The starting design was a 117-residue nanobody set against a VOC domain-containing protein from a Euryarchaeota archaeon, with all three of its binding loops (CDRs) on the target.

Target sequence: MAAPLGRLGYLYVGTADFKRDLEYYTQVLGATVLWNYNEFGANVAGLRLSEGPQYLLADHRPAPSCLPLFEVKDLKAAAKDLRARGWKPEGRSVEIPPGPCYVFKDPSGNPLGIFENARPGLVAEAFGGVRRRGKKR

Starting nanobody: QVQLAESGGGLVQPGGSLRLSCSASGGISSFWYRGWYRQAPGKQRELVASIRDFFDEKTNYADSVKGRFTISRDNVEKRVYLEMNNLKPEDTAVYYCNAATFFTQYWGQGTQVTVSS

The predicted pose of the binder on its target:
Amino acid sequence: MAAPLGRLGYLYVGTADFKRDLEYYTQVLGATVLWNYNEFGANVAGLRLSEGPQYLLADHRPAPSCLPLFEVKDLKAAAKDLRARGWKPEGRSVEIPPGPCYVFKDPSGNPLGIFENARPGLVAEAFGGVRRRGKKR
Amino acid sequence: QVQLAESGGGLVQPGGSLRLSCSASGGISSFWYRGWYRQAPGKQRELVASIRDFFDEKTNYADSVKGRFTISRDNVEKRVYLEMNNLKPEDTAVYYCNAATFFTQYWGQGTQVTVSS
């Protein structure tokens, strides 16, 4: 069986105070805000801290928490393959900004996720890309 | 292509009950936001009840319906319900189902609810 996990794409990081902590990341750690999202009672910011995965700072995740998210090419196929190896997800898939995702825990209880990058350009289009809802030139 | 369809509307007497249902078709298996909105003649569309599901489920209700209306979803997450109890003439409106992914919102065509003696 081929290894189903691709690159570590994101770290989903919980915050108890989105504005305060976003300011810390940008002003103290020098992070670049790649995009922002604030709909339906949730705030999420995509951050670049350095080389490596993008950080997703979010107030709809537990604080403190850090969920590493590994890309797979096809989430259903990867889940089938992983189940054959003894893997079990924690419930059904959920949506995250890049696409559908399964969350699970290792035997010690550390959270991990696998996701399909179903919207590779859409996050950039939504908040910092070519076009967004209501945008005009 | 995601499409939303409402059902369960109709005419009911004050104090009665109705259960609205909204089904989704298309390729999306989960939504991180689902809601019911309503619009009475001459008024703005207003939120009635919503479920937000960003790893945890959180419900929200308009003050005018708290304690009388209940939003819920089935286990397959393609259907959302609005149970409406102790209905009042003021609840008369077209009720719209709303669902959203991170970037895209979808709306149903609406179902009429009429509360009248």

Numbering runs sequentially along each chain and follows no antibody scheme. All structures and outcomes here were computed predictions, judged at the interface, and none was measured.

In the binder's CDR1, Trp32 lay against target Tyr37, and Tyr33 against target Phe40. In CDR2, Arg52 hydrogen-bonded to the backbone of target Gly41, Phe54 met target Ala42 and His60, and Phe55 nestled among target Tyr12, His60, Arg61, Val94, Ile96 and Val103. In CDR3, Ala100 and Gln105 also touched target Phe40, while Phe102 and Phe103 covered a largely hydrophobic surface that included target Pro97, Leu122 and Phe127.

## Variant 1: positions 30, 32 and 56

Three binder swaps came together: Ser30 to Asn, Trp32 to Phe and Asp56 to Asn. Ser30 had grazed target Ser93 and Glu95, Trp32 had rested on target Tyr37, and Asp56 had made no lasting contact. In this binder, the swaps boosted predicted binding, and the variant became the working design.

Asn30 now lay against target Glu95, and Phe32 touched target Tyr37, Phe40 and Glu95, while Asn56 remained without a steady partner. The smaller ring may have fitted better beside the two target aromatics, though no single swap could be credited.

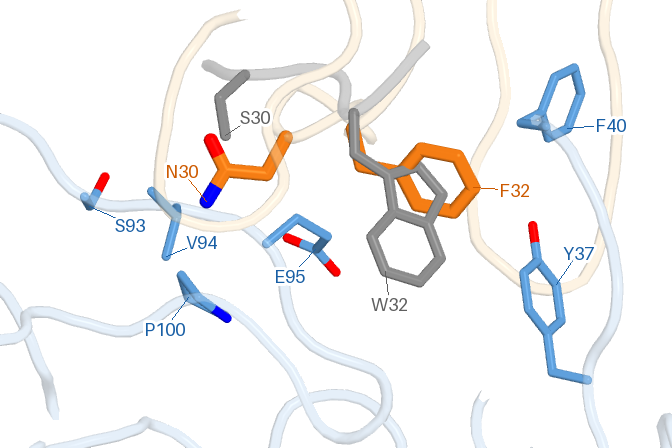
Trp32 to Phe and Ser30 to Asn, with old side chains in gray, new ones in orange and target residues, including Tyr37, Phe40 and Glu95, in blue. Throughout, dashed lines are the polar contacts of just the one model drawn; a bond that most other predictions lack is treated as absent in the text.

## Variant 2: position 33

Tyr33 to Phe removed the hydroxyl from a binder ring that leaned on target Phe40. Predicted binding, given this swap, stayed about level, and the working design kept Tyr33.

Phe33 made the same contact, suggesting that the hydroxyl contributed little.

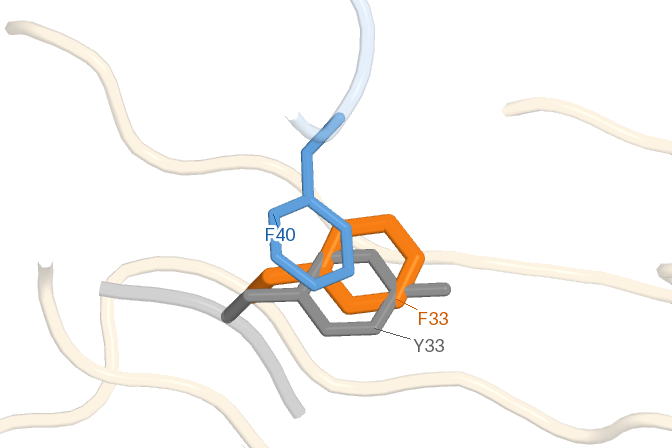
Tyr33 to Phe beside target Phe40.

## Variant 3: position 102

Phe102 to Leu replaced a CDR3 ring that sat against target Tyr37, Glu95, Ile96 and Pro97. The binder bearing it was predicted to engage the target far less tightly than the working design, and was set aside.

It could not be placed reliably on the target. Leucine is hydrophobic but lacks a flat aromatic face, which may have been needed against the target's tyrosine and proline.

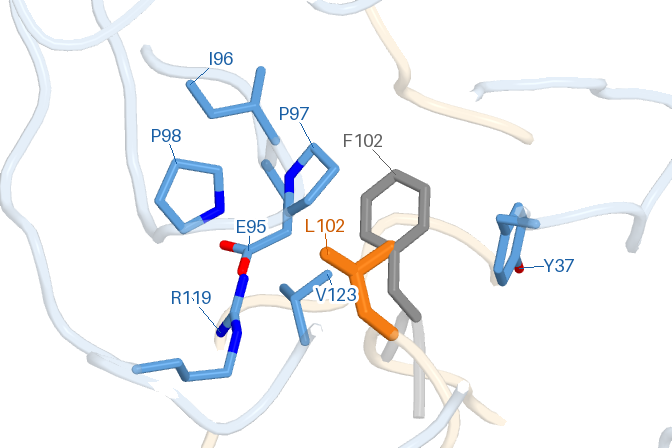
Phe102 to Leu, laid onto the working design's pose, near target Tyr37, Glu95, Ile96 and Pro97.

## Variant 4: positions 33, 54 and 98

This variant combined Tyr33 to Leu, Phe54 to Pro and Asn98 to Phe. Tyr33 had contacted target Phe40, Phe54 had met target Ala42 and His60, and Asn98 in CDR3 had only brushed target Phe40. Together, the swaps greatly reduced predicted binding, and none was kept.

No dependable bound arrangement emerged. A lost ring, a proline constraining CDR2 or added bulk in CDR3 could each have been responsible.

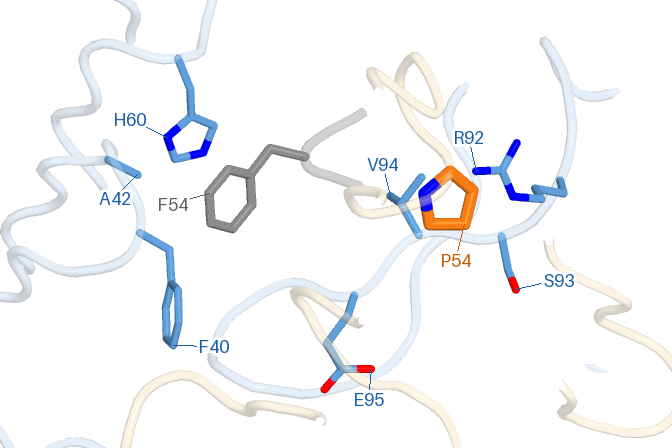
Phe54 to Pro, laid onto the working design's pose, near target Phe40, Ala42 and His60.

## Variant 5: position 53

Asp53 to Asn neutralized a CDR2 side chain that formed a salt bridge with target Arg92 in the working design. Computed binding dropped sharply with this swap, so Asp53 stayed.

The variant's position on the target was uncertain. Because asparagine nearly matches aspartate in size and shape, the missing negative charge was the likeliest cause.

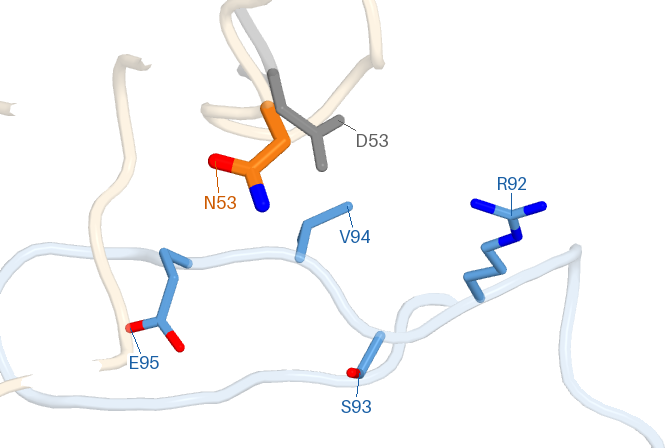
Asp53 to Asn with target Arg92, Ser93, Val94 and Glu95.

## Variant 6: positions 54, 101 and 103

The swaps were Phe54 to Tyr, Thr101 to His and Phe103 to Gly. Phe54 had touched target Ala42 and His60. In CDR3, Thr101 had skimmed target Tyr37, and Phe103 had spread across target Arg119, Leu122, Val123, Ala126 and Phe127. This binder was expected to hold the target less tightly than the working design, and was not carried forward.

Tyr54 gained hydrogen bonds to target Tyr12 and His60 and extended its packing to target Glu95 and Ile96. However, His101 and Gly103 only grazed target Tyr37, and binder Phe32 lost touch with target Glu95. Removing the Phe103 ring plausibly cost more than the new bonds supplied, although the swaps were not separated.

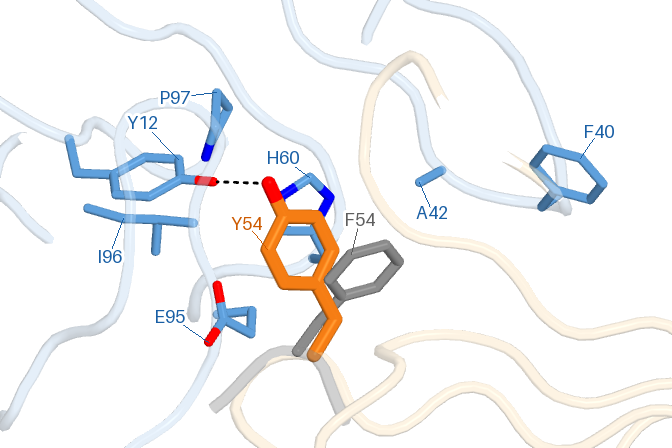
Phe54 to Tyr among target Tyr12, Ala42, His60, Glu95 and Ile96.

## Variant 7: position 102

Phe102 to His put a smaller, more polar ring where phenylalanine had met target Tyr37, Glu95, Ile96 and Pro97. In this binder, the swap severely reduced modelled binding, and Phe102 was retained.

No trustworthy pose was found. Read alongside the leucine variant, this suggested that the site needed a side chain both aromatic and hydrophobic.

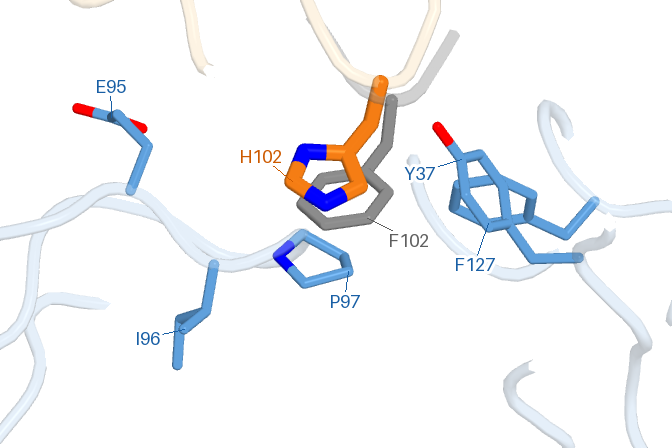
Phe102 to His near target Tyr37, Ile96, Pro97 and Phe127.

## Variant 8: position 32

Phe32 to Tyr added a hydroxyl to the CDR1 ring lying among target Tyr37, Phe40 and Glu95. Predicted binding, given this swap, fell steeply, and the working design was unchanged.

The complex was too uncertain to read contacts from. Size alone seemed a poor explanation, since the larger tryptophan had been accommodated here. The hydroxyl may instead have pointed into a spot with no room or no hydrogen-bond partner.

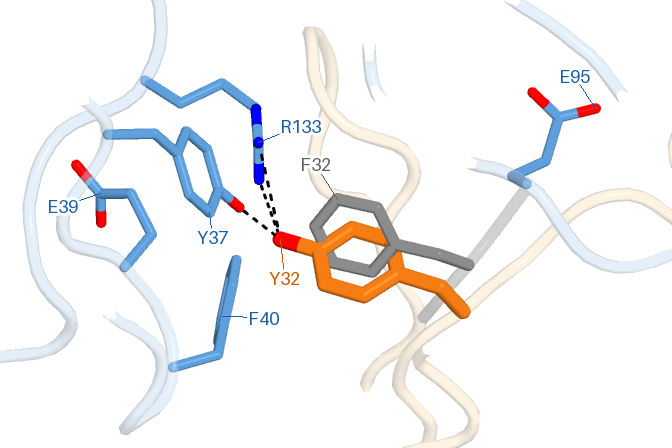
Phe32 to Tyr beside target Tyr37, Glu39, Phe40 and Glu95.

## Variant 9: position 100

Ala100 to Trp exchanged a CDR3 methyl group, which touched target Phe40, for a double ring. The resulting binder was predicted to engage the target much less tightly than the working design, and was discarded.

It found no convincing seat on the target. Binder Phe32, Tyr33 and Gln105 already clustered around target Phe40, so there was probably no space for tryptophan.

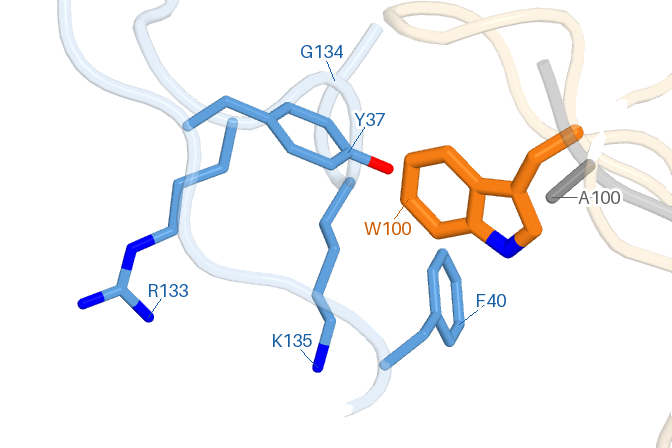
Ala100 to Trp with target Tyr37 and Phe40.

## Variant 10: positions 53, 54 and 105

Asp53 to Leu came with Phe54 to Leu and Gln105 to Asn. Asp53 had paired with target Arg92, Phe54 had lain against target Ala42 and His60, and Gln105 had reached target Phe40. The combination strongly reduced computed binding and was not adopted.

The binder's placement was unresolved. Losing the charge at position 53 might have sufficed, given variant 5, so the result said little about the other two swaps.

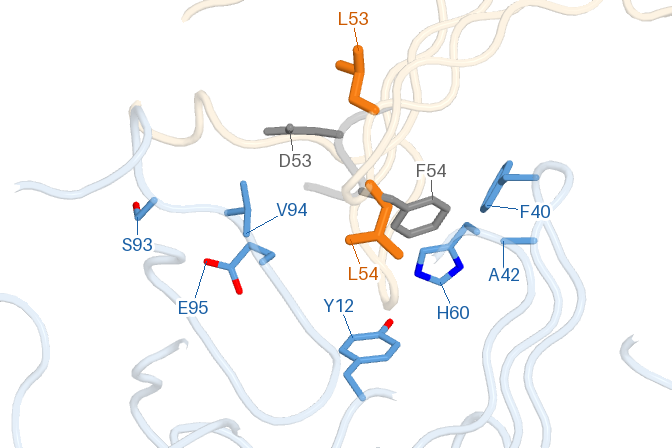
Phe54 to Leu and Asp53 to Leu near target Ala42, His60, Ser93 and Glu95.

## Variant 11: positions 30, 32 and 103

Asn30 to Ser and Phe32 to Trp restored the original CDR1, alongside Phe103 to Tyr. Asn30 had touched target Glu95, Phe32 had met target Tyr37, Phe40 and Glu95, and Phe103 had covered the patch around target Leu122. With these swaps, predicted binding dropped, and the working design stood.

Neither Ser30 nor Trp32 held on to target Glu95. Tyr103 hydrogen-bonded to the backbone of target Pro97 but lost target Phe127, and a salt bridge from binder Glu57 to target Arg92 disappeared. Any of these losses could have outweighed the new bond.

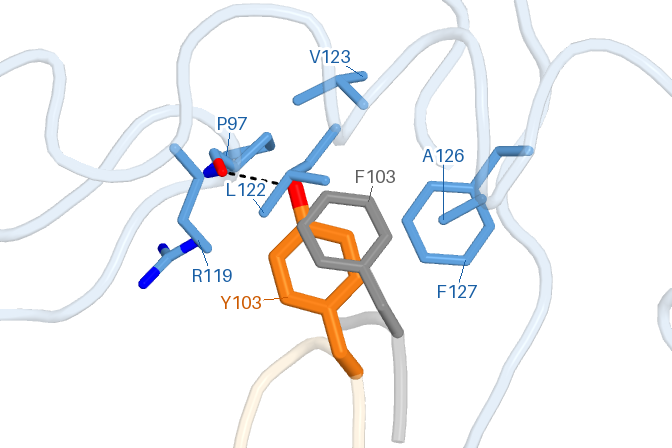
Phe103 to Tyr among target Pro97, Arg119, Leu122, Val123 and Phe127.

## Variant 12: position 101

Thr101 to Lys placed a long, positive side chain where threonine had made only glancing contact with target Tyr37. The binder bearing it was predicted to engage the target more tightly than the working design, and took its place.

Lys101 lay against target Glu95, while binder Phe55 lost contact with target His60. Lysine's reach and its charge near an acidic residue probably helped, although the modelled contact was packing rather than a salt bridge.

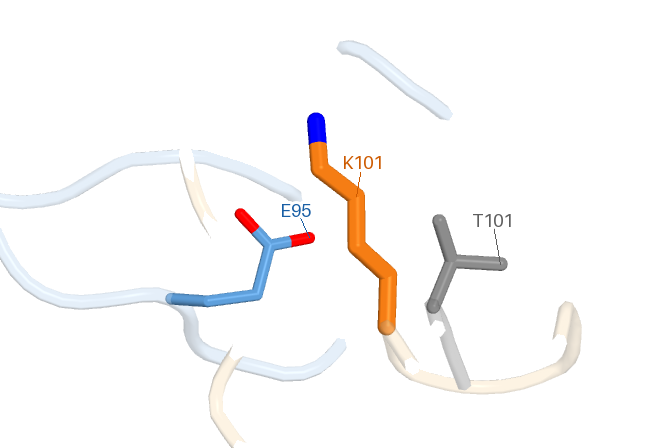
Thr101 to Lys beside target Glu95.

## Variant 13: position 105

Gln105 to Asn shortened, by one methylene group, a CDR3 side chain resting on target Phe40. In this binder, the swap reduced predicted binding, so Gln105 remained.

Asn105 still touched target Phe40, but binder Lys101 no longer met target Glu95. The shorter side chain may have shifted how the loop sat.

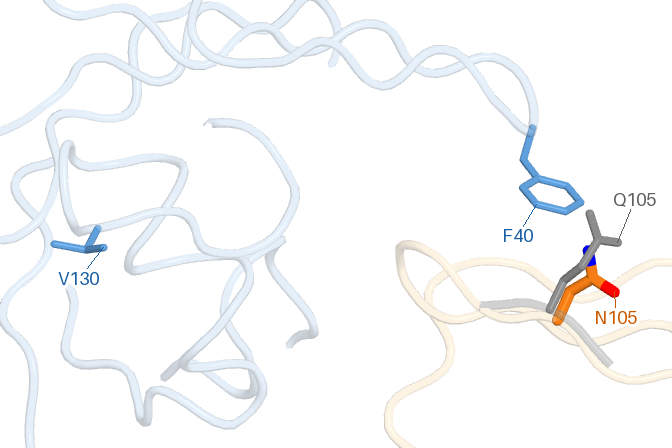
Gln105 to Asn with target Phe40 and Val130.

## Variant 14: position 54

Phe54 to Leu, now on its own, replaced the CDR2 ring that contacted target Ala42 and His60. Computed binding, given this swap, rose, and the variant became the working design.

Leu54 kept both contacts. Binder Phe55 regained target His60, and binder Arg52 settled against target Gly41, so the smaller side chain may have let its neighbors draw closer. Its companions in variant 10 had probably masked any benefit.

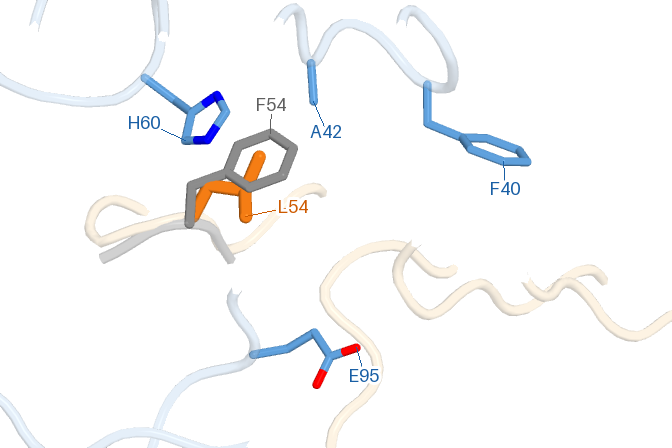
Phe54 to Leu near target Phe40, Ala42, His60 and Glu95.

## Variant 15: position 33

Tyr33 to Leu substituted a branched side chain for the CDR1 ring against target Phe40. This binder was expected to engage the target far less tightly than the working design, which kept Tyr33.

No reliable complex was obtained. Since phenylalanine had served about as well as tyrosine, an aromatic ring appeared to be what this position required.

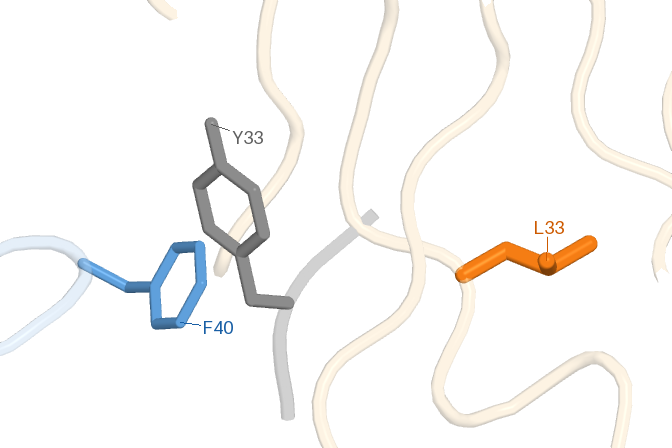
Tyr33 to Leu, laid onto the working design's pose, beside target Phe40.

## The resulting design

The best design was variant 14, which carried Ser30 to Asn, Trp32 to Phe, Phe54 to Leu, Asp56 to Asn and Thr101 to Lys. Its predicted binding was far better than the starting design's, though its interface was modelled with only moderate confidence.

Final sequence: QVQLAESGGGLVQPGGSLRLSCSASGGISNFFYRGWYRQAPGKQRELVASIRDLFNEKTNYADSVKGRFTISRDNVEKRVYLEMNNLKPEDTAVYYCNAAKFFTQYWGQGTQVTVSS

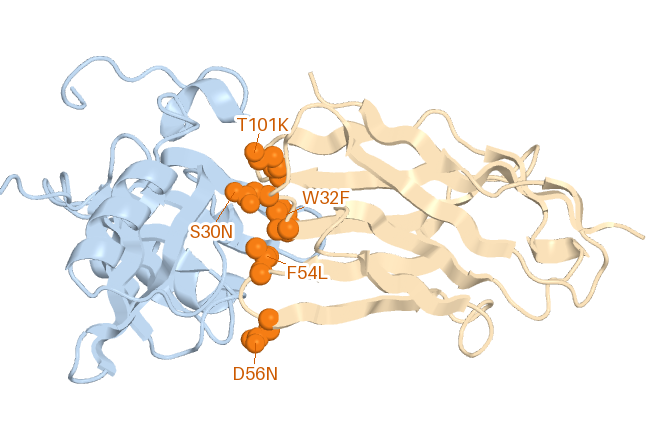
The whole final complex, with the target in pale blue, the binder in pale orange and side chains that differ from the start as orange spheres.

The predictions favored a binder that fitted closely around target Tyr37 and Phe40, with phenylalanine at position 32, an aromatic ring at 33, a small residue at 100 and glutamine at 105. Along target Arg92 to Pro97, they favored a negative charge at binder position 53, lysine at 101 and phenylalanine at 102. Leucine suited position 54 better than phenylalanine did. Binder Phe55 and Phe103 supplied further hydrophobic contact, the latter ending against target Trp35, Tyr37 and Leu122, though neither was varied alone.

The changes the predictions most clearly disfavored were a hydroxyl at binder position 32, loss of the ring at 33, loss of the charge at 53, bulk at 100, a shorter amide at 105, and an aliphatic or polar replacement at 102.